Mutations in a minibinder designed against enhancer of rudimentary homolog

The target was the enhancer of rudimentary homolog of Batrachochytrium dendrobatidis.

Target sequence: MERQTRSWVEQGMKGTLKKDQHTILLLQAETTQRVWADFSTVEQAMEELISYFEHSLKEKAPNKLTLKYQIADFNRYIDTTPDIGCLVFDHETKSYVPHDKTWIKKQVFTMLRGIVVNK

Starting binder sequence: RRFRDEDGPLPFPAEELPPEAIRNVAEFLFERGWRYALLDFARSFPQWREAVPPERARAIEEALERVRQ

Folding the sequences together gives this model.
Amino acid sequence: MERQTRSWVEQGMKGTLKKDQHTILLLQAETTQRVWADFSTVEQAMEELISYFEHSLKEKAPNKLTLKYQIADFNRYIDTTPDIGCLVFDHETKSYVPHDKTWIKKQVFTMLRGIVVNK
Amino acid sequence: RRFRDEDGPLPFPAEELPPEAIRNVAEFLFERGWRYALLDFARSFPQWREAVPPERARAIEEALERVRQ
């Protein structure tokens, strides 16, 4: 099931652009701590951001056996986080395009498709 | 896990960026208060002064002076 889902996503990306887009994710989770990570694709950056969010949920409820959330929970996390942004390389212009919380929420929504996540 | 502290340089490629890209990145970091990343960027792309409007460049220079000690 998961393998098939990734297969059609990869083929869809073949039809649009088959290039890595170097993505630098910049995050300020607390008032004094600013951190960054970089990725070969926007999808990888968003997957890591989702994992970062999920880790924060697990810390708040360490005794729960499963993790359940909706896209609204993710969006609230993004909106209440002091700062999140990313720089995405565009091969056509050879430029890093900055993106804000709104753009990030749209990317994640597309990946999760507005579903309830139960892990 | 994969995240690194801001006090090091962001992993921009070695190749030259066009002026608009330099302006966009410098303004993005400045407006969001990423002072250390901005300092490292300004060192890597010293042409940033010509890429941003003069009033903005002065504000950025003042912020960088505070970071340099």

All structures and outcomes were computed by a prediction model, with no laboratory measurement.

In round 1, W34L was expected to weaken binding greatly relative to the starting design. The binder's Trp34, in a loop following helix 1, had rested against Leu26, Leu27, Arg34 and Val35 of the target and formed a hydrogen bond with its Asp83. With leucine, the model could not place the binder reliably. Leucine offers neither the broad ring nor the hydrogen-bond donor of tryptophan, and this site probably needed one or both. The starting design remained the incumbent, the best design so far.

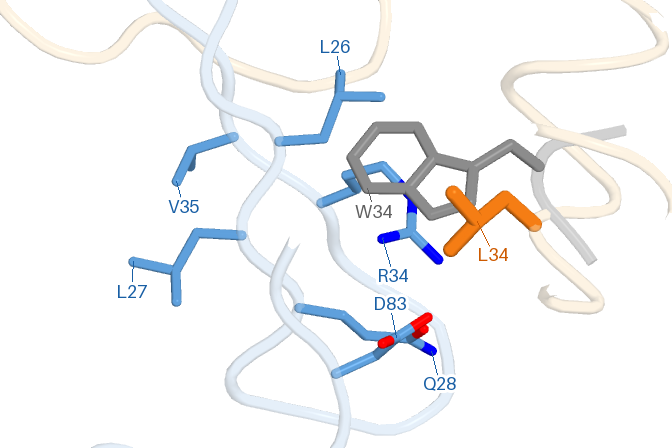
W34L beside target Leu26, Leu27, Arg34, Val35 and Asp83, with the old side chain in gray, the new one in orange and target residues in blue. Here and below, any dashes link polar atoms that lie close in one sampled model; the text counts only contacts that most of the models share.

After E6D+R32K in round 2, predicted binding deteriorated. In the binder's N-terminal loop, Asp6 kept both the backbone hydrogen bond and the packing that Glu6 had made with target Arg34. In helix 1, Lys32 preserved the salt bridge to target Asp83 but lacked the hydrogen bond from Arg32 to the backbone of target Ile84. Arginine's branched tip can serve several acceptors at once, which may have mattered, although the two mutations were not separated. Neither was kept.

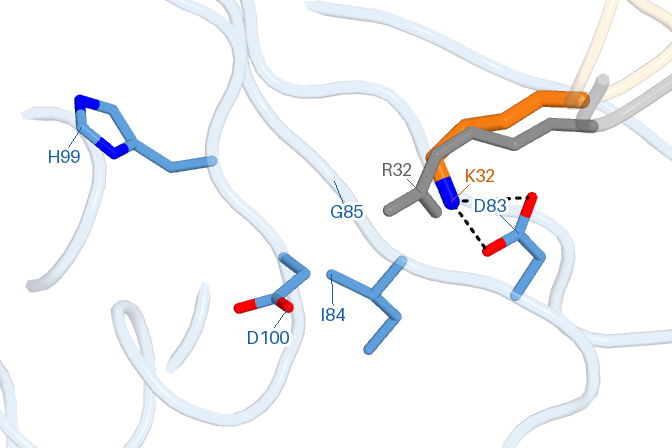
R32K with target Asp83, Ile84, Gly85, His99 and Asp100.

In the model, P11G in round 3 appeared to leave the binder much worse at binding the target. Pro11, in the binder's long N-terminal loop, had sat against target His22, Ile24, Trp36 and Asp38, whereas glycine made no consistent contact. A new contact between binder Val25 and target Tyr96 did not compensate. The mutation probably both removed a packing surface and loosened a loop that proline had stiffened. It was discarded.

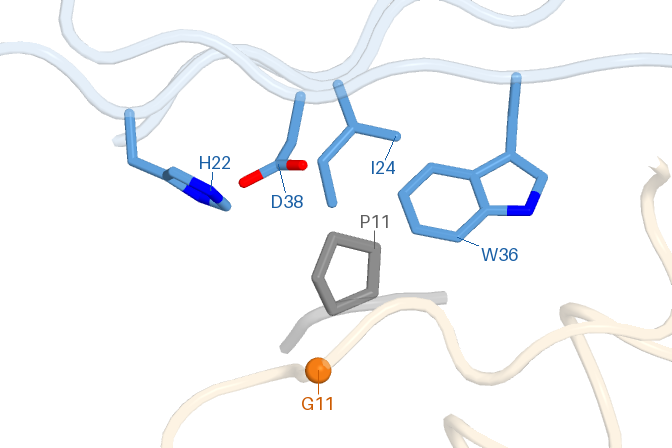
P11G with target His22, Ile24, Trp36 and Asp38.

For round 4, the model indicated that E15L strengthened the interface. Glu15, farther along the same binder loop, had no persistent partner, while Leu15 reached target Phe89. A nonpolar side chain plausibly suited that aromatic neighbor better than a carboxylate did. Binder Val25 and Phe28 also gained contacts with target Tyr96 and His99, respectively, while binder Pro11, Pro18 and Phe28 lost those with target Ile24, Lys94 and Leu26, so the benefit may not have been purely local. The E15L design became the incumbent.

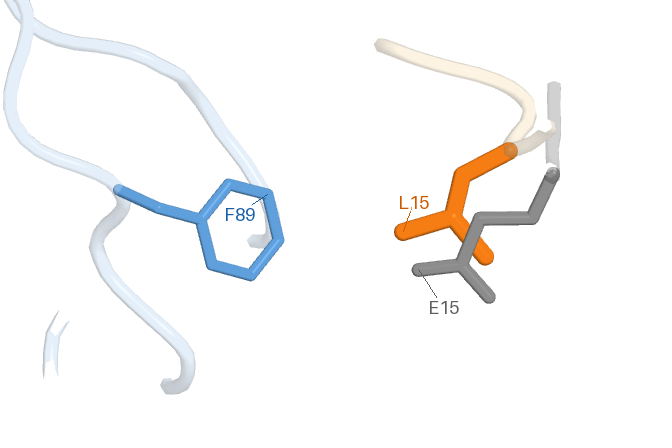
E15L with target Phe89.

F28L, in round 5, was predicted to weaken binding sharply. From helix 1 of the binder, Phe28 had covered target Leu87, Pro98 and His99, and the leucine variant yielded no dependable model of the complex. Hydrophobicity alone was evidently insufficient, and the reach and flat face of the ring were probably needed to span these residues. Phe28 was retained.

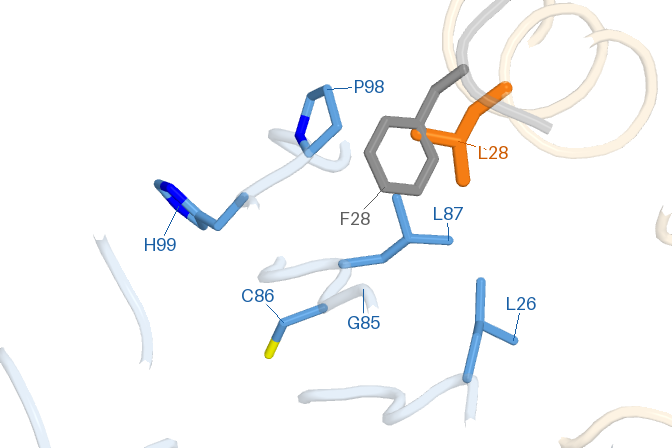
F28L with target Leu26, Gly85, Leu87, Pro98 and His99.

Following G33R in round 6, modelled binding fell steeply. Residue 33, just past the end of the binder's helix 1, kept its backbone hydrogen bond to target Arg34, but the adjacent binder Trp34 lost contact with target Val35. That small change hardly accounted for the outcome. Glycine may have allowed a turn that other residues adopt poorly, and a positive charge beside target Arg34 may have been unfavorable. The incumbent was unchanged.

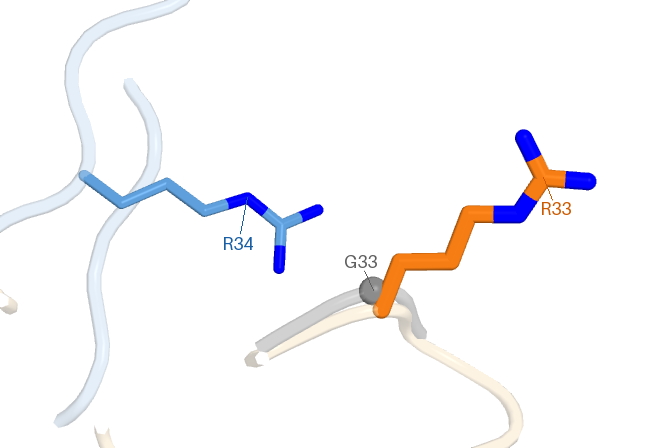
G33R with target Arg34.

In round 7, D5Y+V25F appeared to make the binder far poorer at binding the target in the model. Binder Asp5 had formed a backbone hydrogen bond with target Trp36, and Val25 in helix 1 had nestled against target Leu87 and Tyr96. The double mutant could not be positioned with confidence. A phenyl ring may have overfilled the space occupied by valine, but the tyrosine could also have been responsible. Both mutations were dropped.

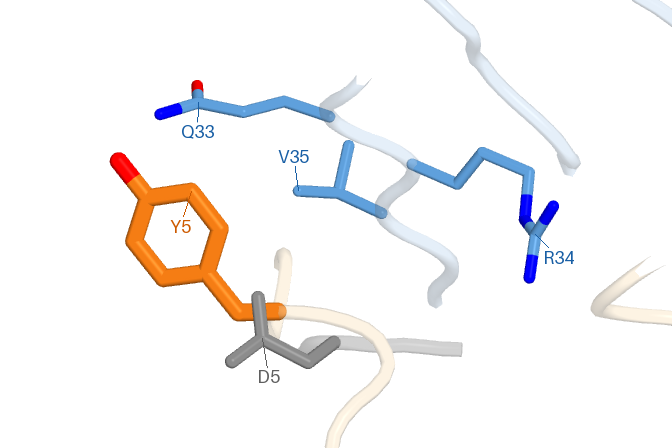
D5Y with target Gln33, Arg34 and Val35.

According to the model, F3N in round 8 severely weakened the interface. Phe3, near the binder's N terminus, had occupied a largely hydrophobic site formed by target Leu25, Leu27, Val35, Trp36, Ala37, Glu48 and Tyr52. The small, polar asparagine held none of these contacts. The binder shifted, and its residues 4 to 6 lost their backbone hydrogen bonds to target Trp36 and Arg34, while helix 1 picked up contacts with target Tyr96 and Leu26. This suggested that Phe3 anchored the whole N-terminal segment along the target's strand, and it was kept.

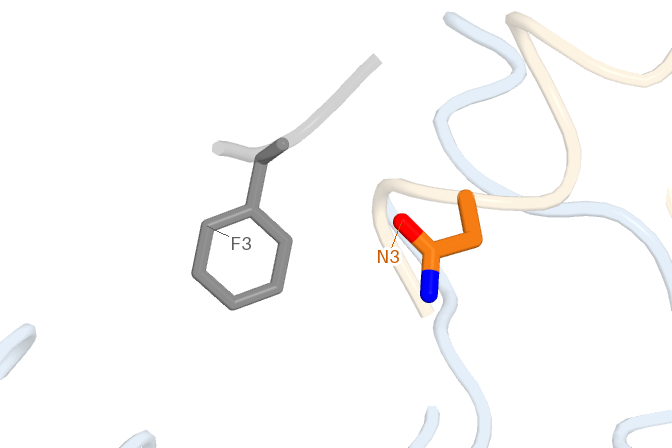
F3N, with the old binder laid onto the new pose and no target residue near enough to be drawn.

The expectation for L29G in round 9 was much weaker binding. Leu29, in helix 1 of the binder, had only grazed target Leu26, yet the glycine variant produced no reliable placement. So marginal a contact did not explain the loss. More likely, glycine destabilized the helix or removed internal packing that positioned the binder's Phe28 and Arg32. The mutation was rejected.

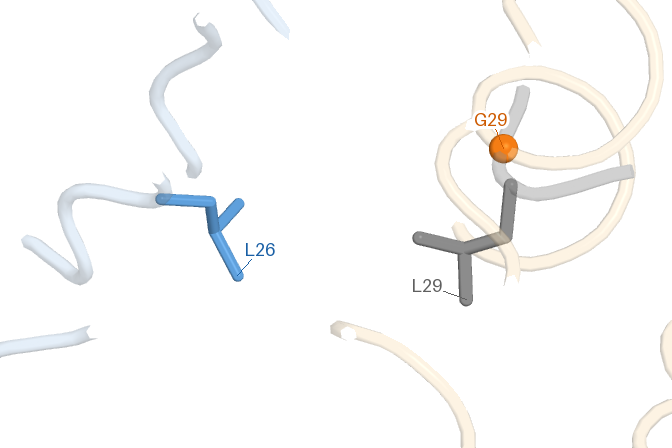
L29G with target Leu26.

With P11Y+R32V in round 10, computed binding deteriorated drastically. In the incumbent, binder Pro11 lay against target Trp36 and Asp38, and binder Arg32 made a salt bridge with target Asp83 and a backbone hydrogen bond with target Arg34. No trustworthy arrangement emerged for the variant. Valine cannot form the salt bridge and tyrosine lacks proline's backbone constraint, so either could have contributed. Neither was carried forward.

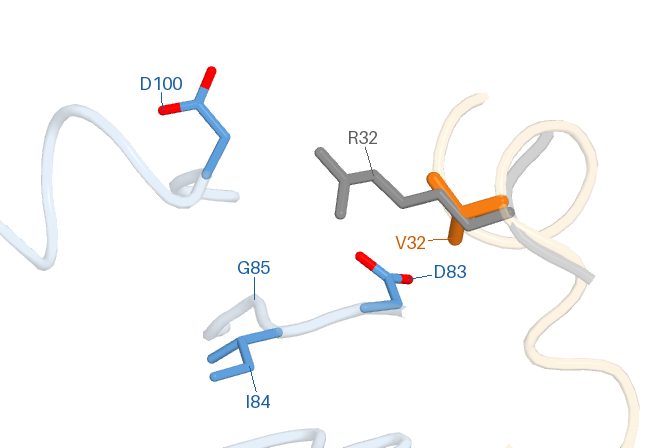
R32V with target Asp83, Ile84, Gly85 and Asp100, the variant being laid onto the earlier design's pose.

In the model, L17Q in round 11 appeared to leave the binder better at binding the target. Leu17, in the binder loop leading to helix 1, had only skimmed target Phe89, Lys94, Ser95 and Tyr96. Gln17 settled against target Ser95 and hydrogen-bonded to the backbone of Tyr96, while binder Ala21 lost its contact with target Ser95. An amide probably suited this polar strand edge better than a loosely packed hydrocarbon. The new incumbent carried E15L+L17Q.

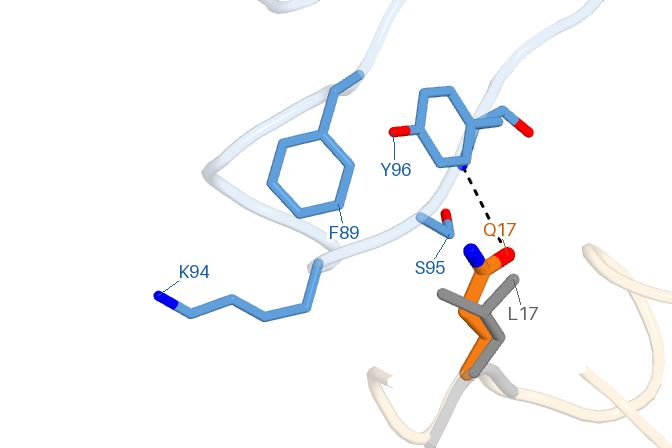
L17Q with target Phe89, Lys94, Ser95 and Tyr96.

For P9W+L10Y in round 12, the model reported a stronger interface. Both positions lay in the binder's N-terminal loop, where Trp9, like the proline before it, only brushed target Trp36. Leu10 had contacted target Ile24 and Trp36, whereas Tyr10 packed against Trp36 and added a hydrogen bond to it. Binder Arg4 also gained a salt bridge with target Asp38, and binder Pro13 reached target Val9. The contacts pointed toward the tyrosine, but neither mutation was introduced alone, so the gain belonged to the pair. Both joined the incumbent.

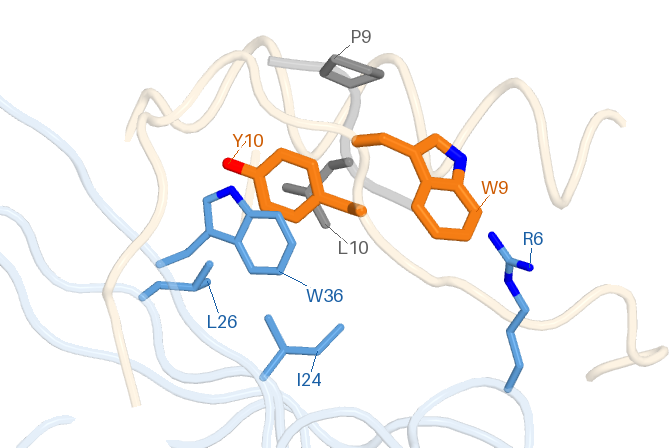
P9W+L10Y with target Arg6, Ile24, Leu26 and Trp36.

V25T+F28Y, in round 13, was expected to weaken binding. Each mutation put a hydroxyl group on the nonpolar face of the binder's helix 1. Thr25 was only marginally in contact with target Leu87 and Tyr96, and Tyr28 kept target Leu87 and Pro98 but lost His99. The binder moved, bringing its Pro13 and Leu15 to target His22 and its Phe12 to target Trp36, while its Asp5 and Glu6 lost their backbone hydrogen bonds. Polar groups probably fitted poorly around target Leu87, though their separate effects were unresolved. The incumbent stood.

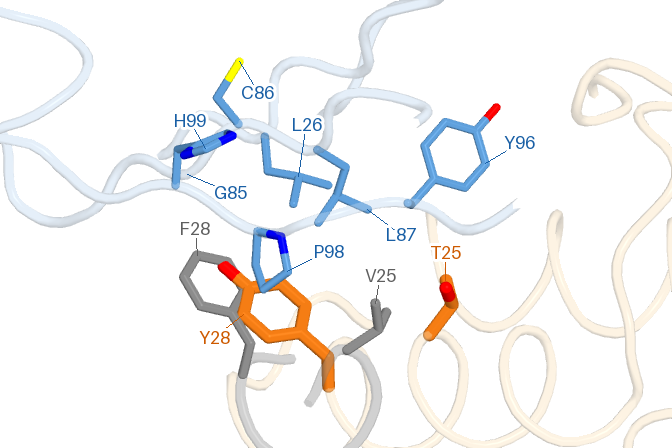
V25T+F28Y with target Leu26, Leu87, Tyr96, Pro98 and His99.

After Y10Q in round 14, predicted binding declined. Binder Gln10 kept neither the packing nor the hydrogen bond of Tyr10 with target Trp36. Binder Trp9 moved onto that residue, but binder Arg4 lost its packing there and its salt bridge to target Asp38, and binder Asp5 lost its backbone bond. Because leucine and tyrosine had both packed at position 10, a substantial nonpolar surface seemed more useful than hydrogen-bonding capacity alone. Tyr10 stayed.

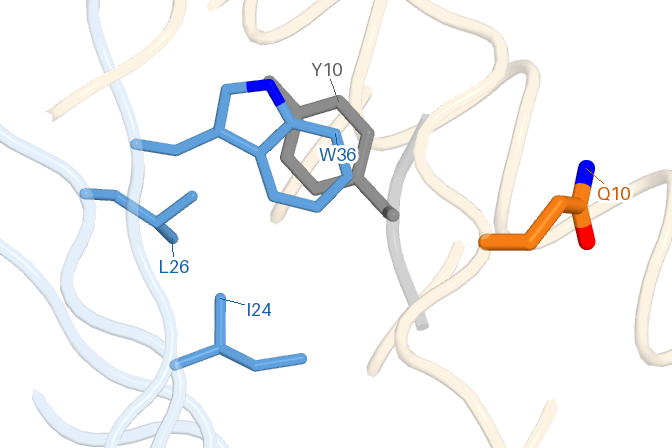
Y10Q with target Ile24, Leu26 and Trp36.

In round 15, R32N appeared to leave the modelled binder worse at binding the target. Binder Asn32 retained the backbone hydrogen bond to target Arg34, but the short, neutral side chain lost the packing and salt bridge with target Asp83. Binder Tyr10 also lost its hydrogen bond and binder Trp34 its contact with target Val35, and new bonds to target Gln33 and Lys94 did not make up the difference. This single mutation supported a role for a long, positive side chain opposite target Asp83. It was not adopted.

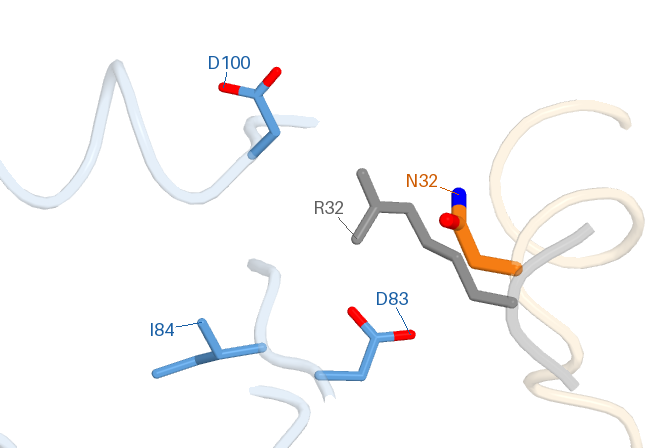
R32N with target Asp83, Ile84 and Asp100.

The model indicated that D5V, in round 16, weakened the interface. Binder Val5 made the same backbone hydrogen bond to target Trp36 as Asp5 had, and the only loss was the hydrogen bond from binder Tyr10 to that residue. The contacts therefore explained little. Aspartate may have favored the local loop shape or complemented nearby target Arg34, which would also be consistent with the earlier tyrosine variant. Asp5 was retained.

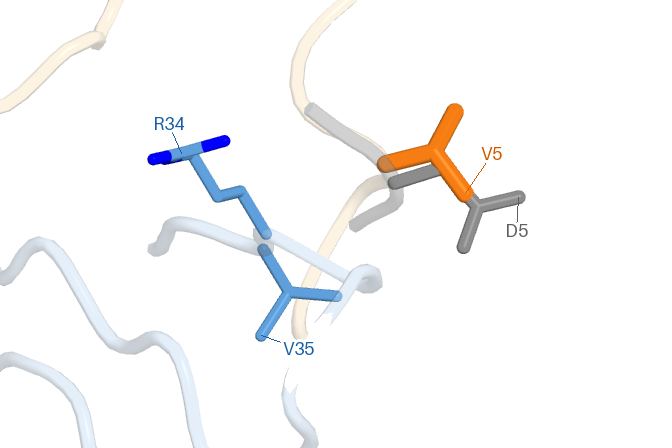
D5V with target Arg34 and Val35.

R1M, in round 17, was predicted to leave binding essentially unchanged. The binder's terminal Arg1 had hydrogen-bonded to the backbone of target Asp38 and touched Phe39, whereas methionine found no stable partner. Contacts at a mobile chain end probably contributed little. The hydrogen bond from binder Tyr10 disappeared here too, suggesting that its loss alone did not explain the preceding declines. With no gain, the incumbent was kept.

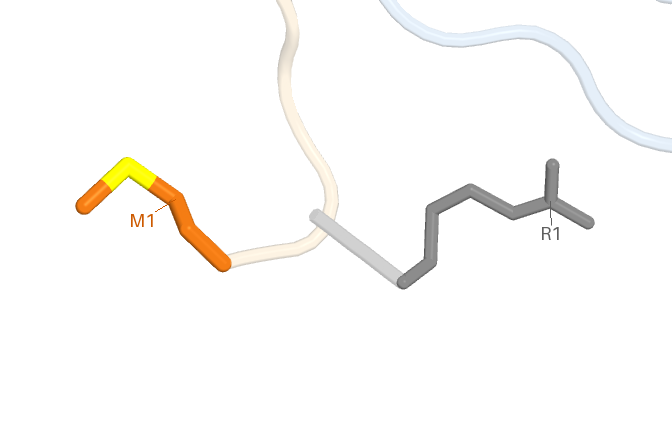
R1M, with the old binder laid onto the new pose and no target residue near enough to be drawn.

Following F3L+Q17L in round 18, computed binding was far poorer. Binder Leu3 kept most of the contacts of Phe3 and made a backbone hydrogen bond with target Tyr52, but no longer reached target Leu27. Binder Leu17 lay against target Tyr96 instead of Ser95. The binder shifted, and its Asp5, Tyr10 and Pro11 lost interactions with target Trp36. Leucine may have underfilled the Phe3 site, but reversing the favorable round 11 mutation could also have contributed. Both were discarded.

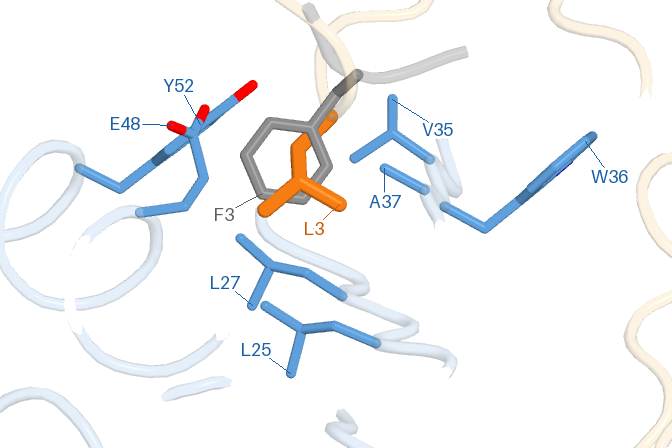
F3L with target Leu25, Leu27, Val35, Trp36, Ala37, Glu48 and Tyr52.

In the model, E6L in round 19 appeared to make the binder much worse at binding the target. Binder Leu6 preserved the backbone hydrogen bond and packing with target Arg34. Elsewhere, binder Tyr10 lost its hydrogen bond, and binder Pro13 and Trp34 lost contact with target Val9 and Val35, while small gains appeared at target Gln33 and Asp83. These changes did not clearly explain so large an effect. Removing a negative charge beside target Arg34 was a plausible cause, and the milder outcome of the Asp6 variant in round 2 was compatible with it. Glu6 was kept.

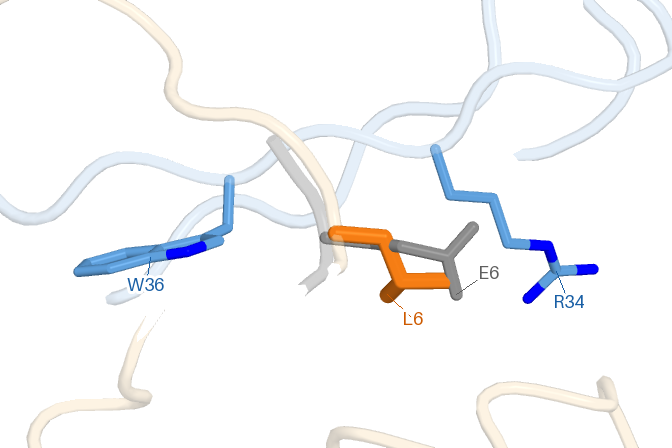
E6L with target Arg34 and Trp36.

The best design overall was the round 12 incumbent, carrying P9W+L10Y+E15L+L17Q. It was predicted to bind far better than the starting design, and its interface was modelled with confidence. The contact of binder Leu15 with target Phe89 and the hydrogen bond from binder Gln17 were not among its consistent contacts, so the explanations based on them remained tentative.

Final binder sequence: RRFRDEDGWYPFPALEQPPEAIRNVAEFLFERGWRYALLDFARSFPQWREAVPPERARAIEEALERVRQ

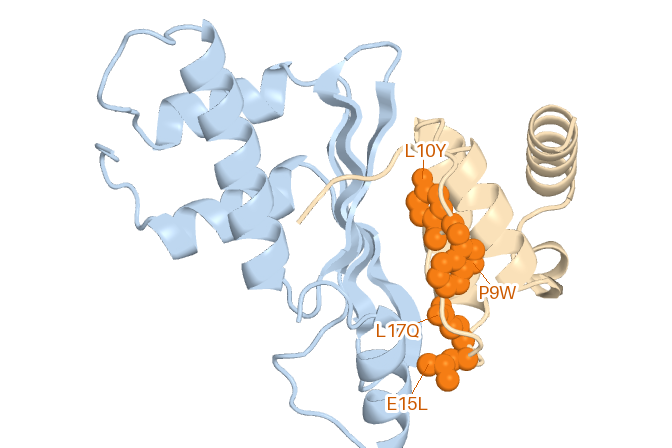
The whole final complex, with the target in pale blue, the binder in pale orange and the side chains that differ from the start as orange spheres.

Overall, the predictions favored a binder with three aromatic anchors: Phe3 in the site lined by target Leu25, Leu27, Val35 and Tyr52, Phe28 over target Leu87, Pro98 and His99, and Trp34 between target Leu26, Val35 and Asp83. They also favored backbone bonding of binder residues 4 to 6 along target Arg34 to Trp36, with Asp5 and Glu6 kept acidic, and a long, positive Arg32 opposite target Asp83. In the binder's long loop, the preferred residues were Tyr10 and a rigid Pro11 against target Trp36, with Trp9 alongside, a nonpolar Leu15, and a polar Gln17 beside target Ser95. Binder position 1 tolerated methionine. The predictions argued against shrinking the anchors, replacing the binder's Gly33 with arginine, and putting glycine at its positions 11 or 29. Less certainly, because those mutations came in pairs, they disfavored extra bulk at binder position 25 and hydroxyl groups on the helix face that met target Leu87.